Scientist: The target is a CdiI immunity protein domain-containing protein from Alteromonadales.

Target sequence: MNRLQALNEIINFGSNLELAAIRIHEFPFDTDEELITINRHHVEKVLKMFISGEISDEQVEQWANFIEGREDLNYDVFGNLIYILANPVLEGKLSISKARKFLDAI

Starting nanobody sequence: QVQLQESGGGLVQPGGSLRLSCSASGSNSFIFKMGWYRQALGKQRELVANILGERLKTYIDSVKGRFTISRDNAKNMVYLQMNSLKPEDTAVYFCNAQAFNFRDFGKSVDYWGQGTQVTVSS

Modelled complex:
Amino acid sequence: MNRLQALNEIINFGSNLELAAIRIHEFPFDTDEELITINRHHVEKVLKMFISGEISDEQVEQWANFIEGREDLNYDVFGNLIYILANPVLEGKLSISKARKFLDAI
Amino acid sequence: QVQLQESGGGLVQPGGSLRLSCSASGSNSFIFKMGWYRQALGKQRELVANILGERLKTYIDSVKGRFTISRDNAKNMVYLQMNSLKPEDTAVYFCNAQAFNFRDFGKSVDYWGQGTQVTVSS
Repeated sequence: MNRLQALNEIINFGSNLELAAIRIHEFPFDTDEELITINRHHVEKVLKMFISGEISDEQVEQWANFIEGREDLNYDVFGNLIYILANPVLEGKLSISKARKFLDAI
Repeated sequence: QVQLQESGGGLVQPGGSLRLSCSASGSNSFIFKMGWYRQALGKQRELVANILGERLKTYIDSVKGRFTISRDNAKNMVYLQMNSLKPEDTAVYFCNAQAFNFRDFGKSVDYWGQGTQVTVSS
């Protein structure tokens, strides 16, 4: 599993998530190159998985923290939303009501 | 298993400064975020500041411009420089470390120190 494959597995909550998580530590945080841009599909999937109960608010938080921590991920289009999801201590715990509002706004 | 040890707390007059240090020892793979929380008498523990990776720093509003968090990843150390201290900053300050748990993604492993007392009074 290469860097790009590991990033895609993590940002998509893929079936190889555990392997991708192990492999991503072999690749530095800092790089000269943005490899993936976070798009609407990525955000929609995560919010829908939360609403359906497939993932918890803590899993959404960890996903958002991962995105903010990686220089090889561009999340500018969704920067405000990713910040909110990454910082529930400051911005409030994610609820199903909030997640539905976020889905409507994107 | 990670153990966190705080140091640098104490008694200081209003307007004074303290520097808190936290060392991490033991198995600490996948730590992505470290930070400082505080708990005043009779209150719930609250975030003060955290640092994600090596660069993304977040502060609560009441400490912005007065407190600075920094991290030395090579030594697994985090620091909190606390300037212009006020009586309302009086609390036990706890070091926190968060690790990814990718086997059950989203169930982070939180590690806590024992706390160090900071008292700001004239």

Colleague: Every complex here is modeled, and every binding outcome is a prediction rather than a measurement.

Scientist: What happens with the binder replacements L52Q and R55T in CDR2, plus F102M in CDR3?

Colleague: The starting nanobody has no reliable placement on the target, so the old residues have no contacts to describe. This design scores below it. Its placement is also uncertain, which leaves the drop unexplained.

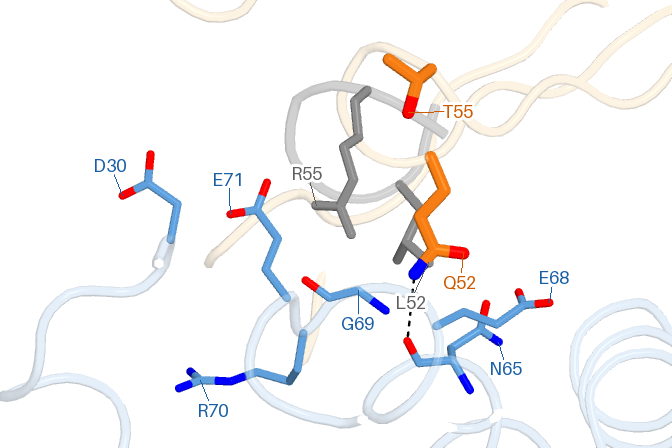
L52Q and R55T near target Asn65, Glu68 and Glu71, with old side chains gray, new ones orange and target residues blue. In every panel, a dashed line is a polar contact in that particular model; the discussion ignores those that don't recur across predictions.

Scientist: And F30T in CDR1 with L52R, again from the starting sequence?

Colleague: Predicted binding is essentially unchanged. Trading two hydrophobic side chains for a polar one and a charged one still yields no dependable pose, and neither is kept.

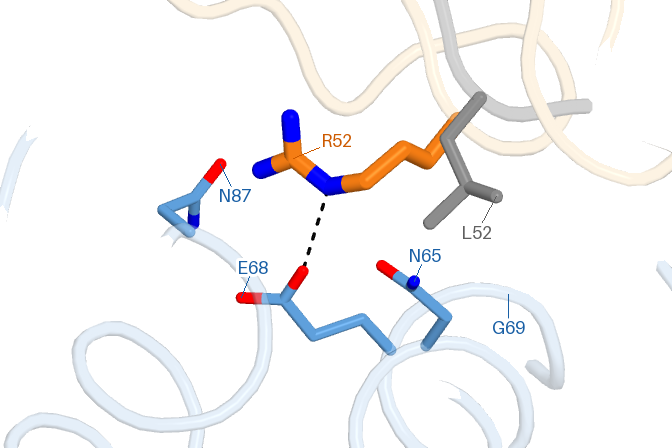
L52R beside target Asn65, Glu68, Gly69 and Asn87.

Scientist: What about K33E, reversing a charge in CDR1, with G106N in CDR3?

Colleague: The pair is predicted to be harmful. With no trustworthy contacts before or after, the loss cannot be traced to either replacement. The start remains the running best.

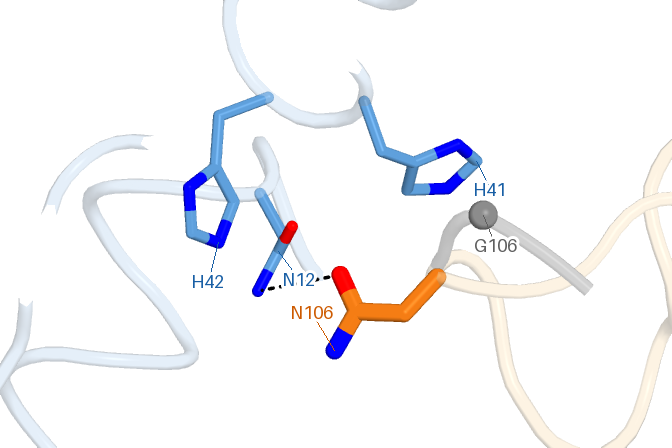
G106N near target Asn12, His41 and His42, with the old binder laid onto the new pose.

Scientist: Suppose F102L comes alone, exchanging an aromatic ring for a branched side chain.

Colleague: That design ranks lower than the start. Leucine keeps the position hydrophobic, but the binder's placement is still too doubtful to suggest a reason.

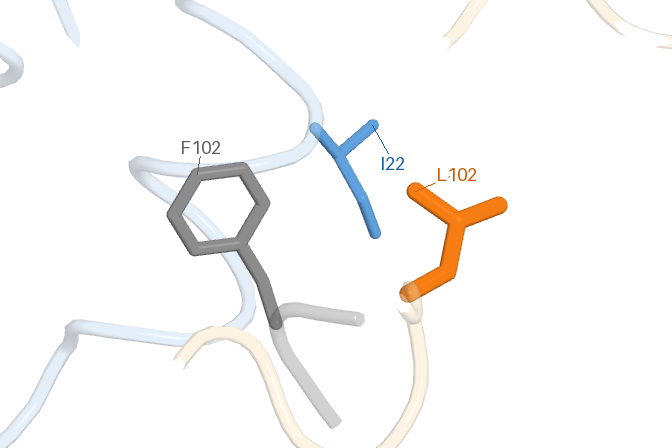
F102L near target Ile22, with the old binder overlaid on the new pose.

Scientist: How does I31M in CDR1 fare with D104R in CDR3?

Colleague: Predicted binding is improved, and this becomes the running best. There is now a credible pose, although binder Met31 makes no consistent contact and Arg104 only grazes target Gln59. Those contacts do not explain the gain, and the two replacements are carried forward together.

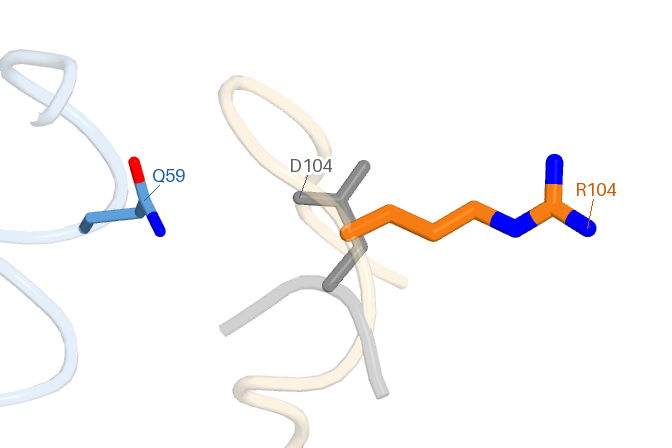
D104R beside target Gln59.

Scientist: In that pose, binder Leu52 rests against target Asn65, Glu68 and Gly69. What does L52N do?

Colleague: It scores far above the running best and is kept. Binder Asn52 hydrogen-bonds to both the backbone and the side chain of target Asn65. Asparagine is close to leucine in size, but its amide can donate and accept hydrogen bonds, so it probably satisfies polar groups that leucine merely covers.

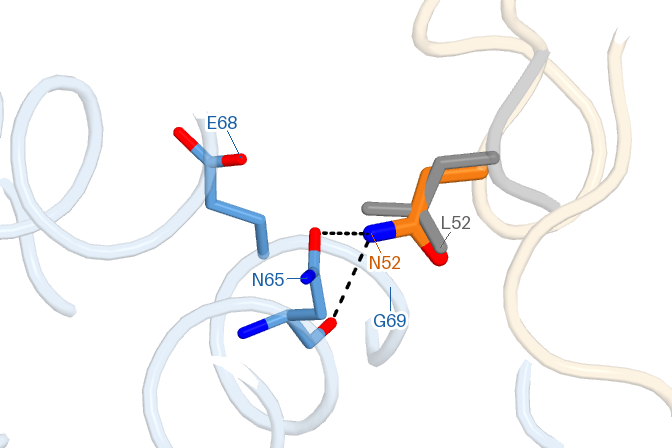
L52N among target Asn65, Glu68 and Gly69.

Scientist: Binder Arg103 in CDR3 lies against target Glu18. What comes of R103S?

Colleague: It is predicted to be harmless, but brings no gain, so arginine stays. Serine still contacts target Glu18, and its backbone hydrogen-bonds to target Gln59, while binder Arg104 gains a salt bridge with target Glu54. These contacts may offset the loss of the long, positive side chain.

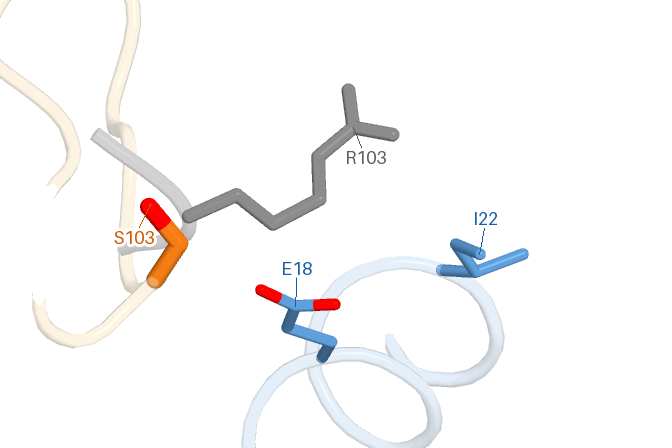
R103S beside target Glu18 and Ile22.

Scientist: And S29G in CDR1, where the binder's serine has no lasting contact with the target?

Colleague: The design scores about level with the running best and is not adopted. Glycine makes no stable contact either, so this side chain probably contributes little.

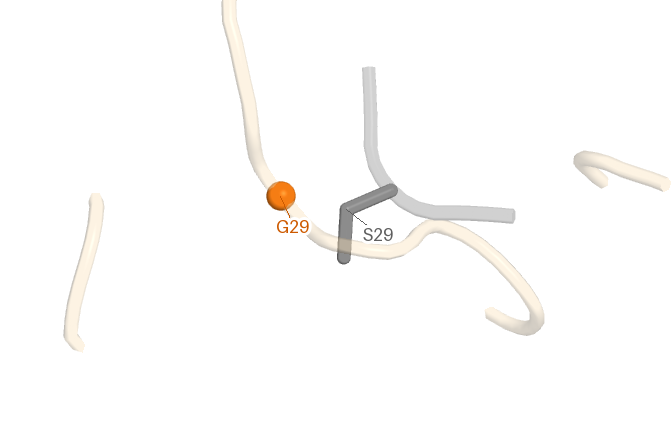
S29G with the old binder laid onto the new pose and no target residue close enough to draw.

Scientist: Binder Asn52 has those hydrogen bonds to target Asn65. What if N52S puts a smaller polar residue there?

Colleague: Predicted binding is sharply reduced, and the binder no longer has a reliable pose. Serine can form hydrogen bonds, but it may be too short to reach the partners that the amide engages.

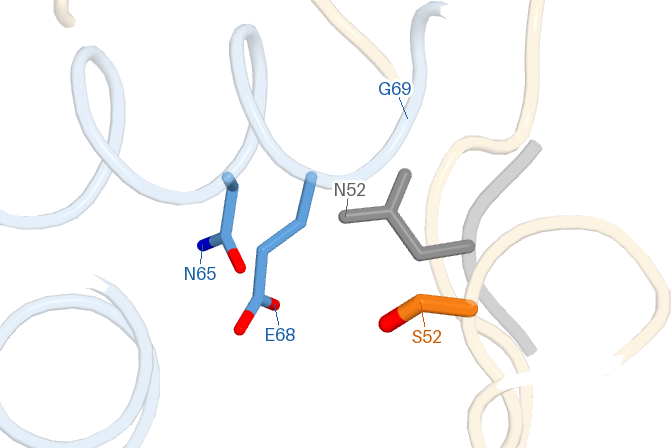
N52S near target Asn65, Glu68 and Gly69.

Scientist: And N52Y, with a larger side chain facing the same target residue?

Colleague: It ranks far lower, again without a dependable pose. Tyrosine's ring may crowd the site and hold its hydroxyl too far out. Since leucine, serine and tyrosine all trail asparagine, both size and hydrogen-bond geometry seem to matter. Asn52 stays.

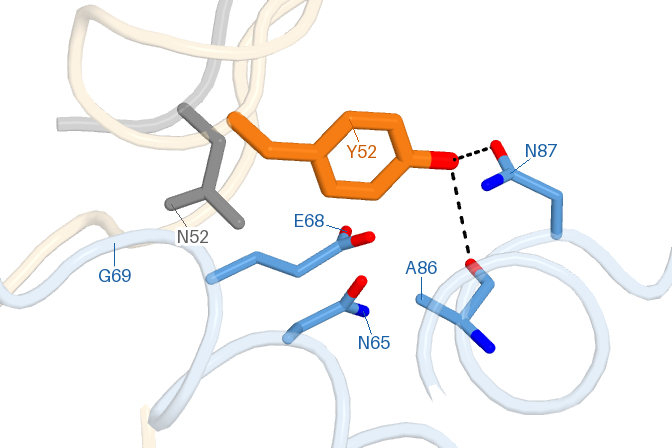
N52Y near target Asn65, Glu68, Ala86 and Asn87.

Scientist: Take M31F with N101R. In the running best, binder Met31 brushes target Phe29, and the backbone of binder Asn101 hydrogen-bonds to target Gln62.

Colleague: Together they are predicted to impair binding greatly. Phe31 has no consistent contact, while Arg101 keeps the backbone bond. Binder Phe30 and Phe100 gain packing against target His25 and Gln62, respectively, but binder Lys33 loses its hydrogen bond to target Asn87. That loss may contribute, though neither replacement can be singled out.

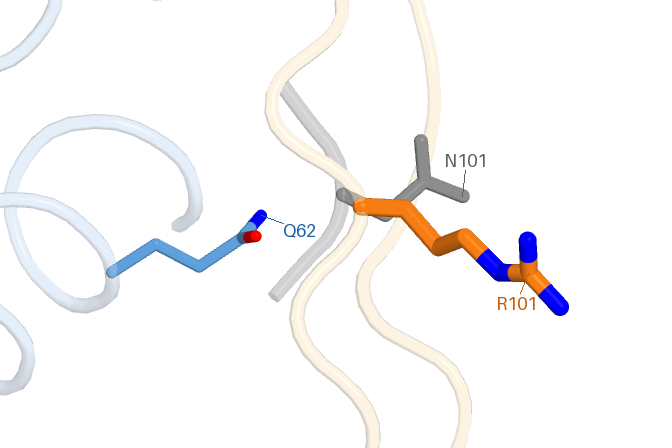
N101R beside target Gln62.

Scientist: What do the old residues touch in a design with K33L, E54R and F102I, and how does it rank?

Colleague: Binder Lys33 lies against target Asn65 and hydrogen-bonds to it, to Asn87 and to the backbone of Ala86. Binder Glu54 meets target Phe29 and the similarly charged Asp30. Binder Phe102 nestles against target Ile10, Leu17, Ala21 and Gln62. The design scores far below the running best, and its placement is uncertain. Leucine cannot make lysine's side-chain hydrogen bonds, which might outweigh any relief of charge repulsion, but the three effects cannot be separated.

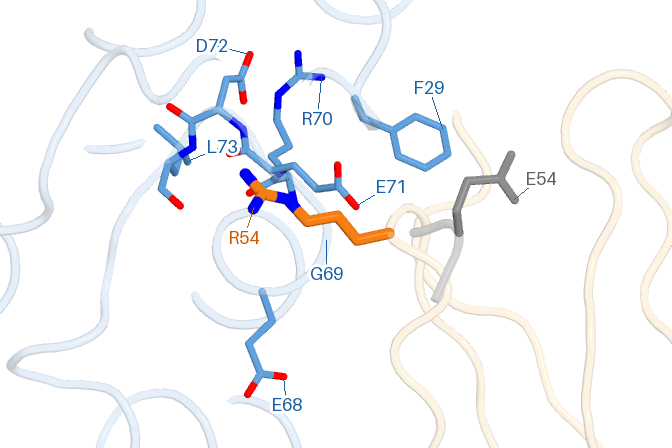
E54R near target Phe29, Glu68 and Glu71, with the variant laid onto the earlier design's pose.

Scientist: Binder Gly106 just reaches target Gln59. Does G106H change anything?

Colleague: Predicted binding is about the same, so glycine remains. Histidine finds no steady partner, suggesting that this position lies at the margin of the interface.

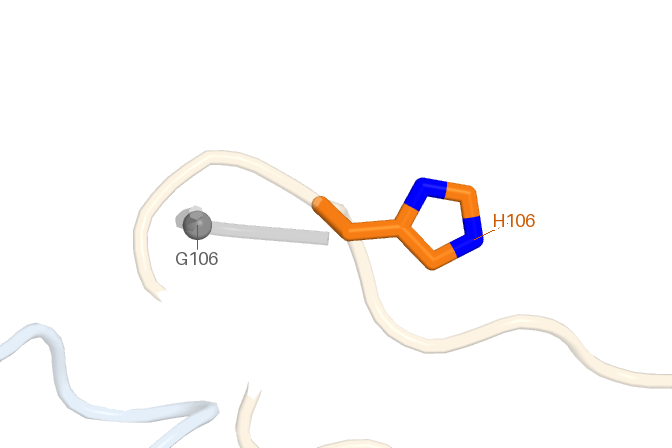
G106H with the old binder overlaid on the new pose and no target residue near enough to show.

Scientist: F102Y and F105Y each add a hydroxyl in CDR3. Binder Phe102 sits on the patch around target Ile10, and Phe105 skims target Gln59. What is the result?

Colleague: This design ranks lower. Tyr102 retains only the packing against target Ala21, and Tyr105 lightly contacts target Glu54 and Gln59. Binder Phe30 and Phe100 pick up packing, apparently too little to compensate. A hydroxyl may be costly to bury in that largely hydrophobic patch, although F105Y could share responsibility.

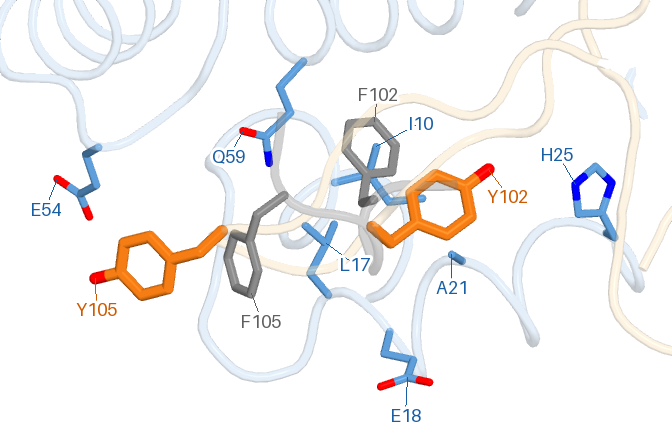
F102Y and F105Y with target Ile10, Leu17, Ala21, Glu54 and Gln59.

Scientist: How about F100I? Binder Phe100 makes only glancing contact with target Gln62 and Phe66.

Colleague: It is predicted to be helpful and joins the running best. Ile100 settles against target Asn65 and Phe66, and the backbone of binder Phe102 gains a hydrogen bond to target Gln62. The smaller, branched side chain probably fits this helix better, letting CDR3 sit more snugly.

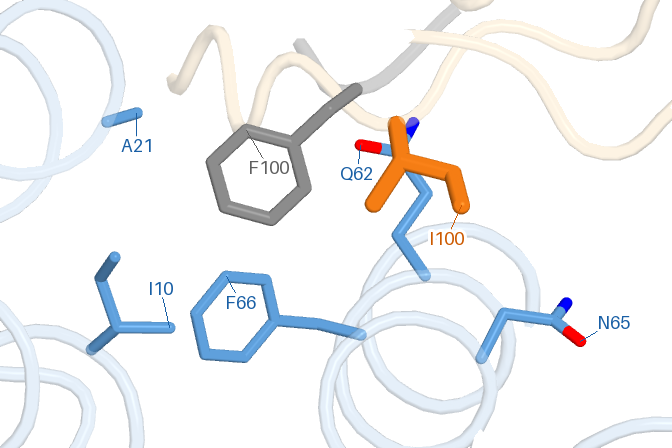
F100I near target Gln62, Asn65 and Phe66.

Scientist: Consider G53S with N101S. Binder Gly53 in CDR2 grazes target Gly69, and Asn101 has its backbone bond to target Gln62.

Colleague: Predicted binding is greatly reduced, so neither is kept. Ser53 has no stable contact, and Ser101 only brushes Gln62, without the hydrogen bond. Binder Asn52 does gain packing against target Glu68. Losing a backbone bond suggests a shift in loop shape or position, which either replacement could cause.

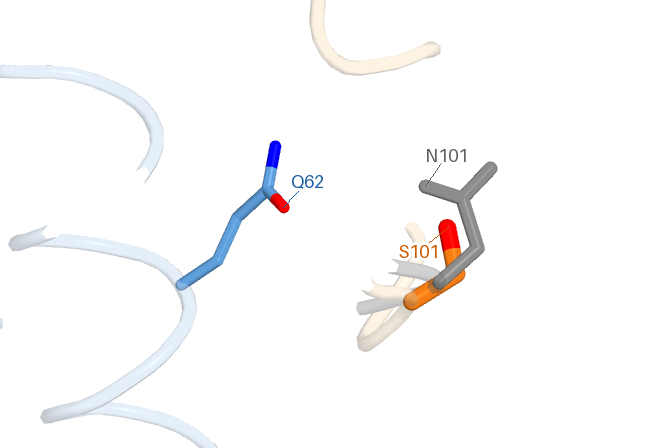
N101S beside target Gln62.

Scientist: What about L56A and T58A in CDR2, combined with F102M?

Colleague: Beforehand, binder Leu56 leans on target Glu68, and Thr58 skims target Tyr83 and Leu90. Binder Phe102 contacts target Ile10, Phe13, Leu17, Ala21, Gln62, Trp63 and Phe66, with its backbone bond to Gln62. The design scores above the running best, and all three replacements are kept.

Ala56 still meets Glu68, and Ala58 rests against Tyr83. Met102 retains the patch except for Leu17, Ala21 and the backbone bond. Binder Asn50 gains a hydrogen bond to target Asn87, and Asn52 packs against target Glu68. On the other hand, binder Glu54 approaches the like charge of target Glu71, Met31 leaves target His25, and Gln98 loses a hydrogen bond to target Glu61. Smaller side chains may let CDR2 seat more closely, but the gain belongs to the combination.

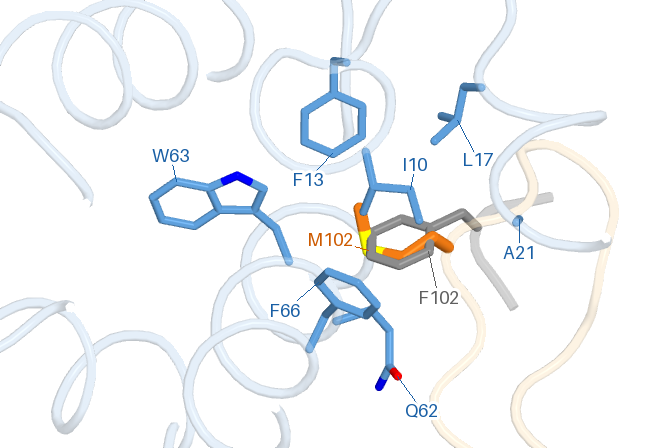
F102M among target Ile10, Phe13, Gln62, Trp63 and Phe66.

Scientist: Which design is best overall?

Colleague: That one, which ranks far higher than the start and has a confidently predicted interface. It carries I31M, L52N, L56A, T58A, F100I, F102M and D104R.

Its sequence: QVQLQESGGGLVQPGGSLRLSCSASGSNSFMFKMGWYRQALGKQRELVANINGERAKAYIDSVKGRFTISRDNAKNMVYLQMNSLKPEDTAVYFCNAQAINMRRFGKSVDYWGQGTQVTVSS

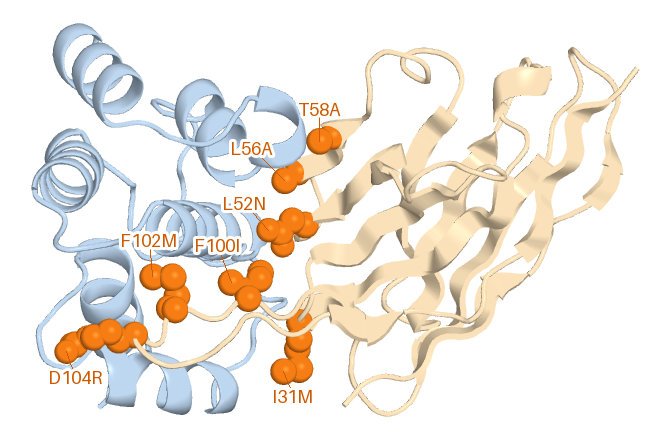
The whole final complex, with the target pale blue, the binder pale orange and side chains that differ from the start as orange spheres.

Scientist: So what does this target want from a binder?

Colleague: The predictions favor precise hydrogen bonding next to hydrophobic packing. The clearest preference is asparagine at binder position 52, bonding to the backbone of target Asn65. Nearby, binder Lys33 engages target Asn65, Ala86 and Asn87, and binder Asn50 also reaches Asn87.

In CDR3, they favor compact isoleucine at 100 against target Asn65 and Phe66, and methionine or phenylalanine at 102 on the patch around target Ile10, Phe13 and Trp63. Binder Asn101 bonds through its backbone to target Gln62. Binder Arg103 and Arg104 engage target Glu18, although serine is tolerated at 103. Alanines at 56 and 58 are supported only in combination with Met102.

They argue against leucine, serine or tyrosine at binder position 52. More tentatively, because those replacements come in groups, they also disfavor removing Lys33, replacing Asn101 or putting tyrosine at 102.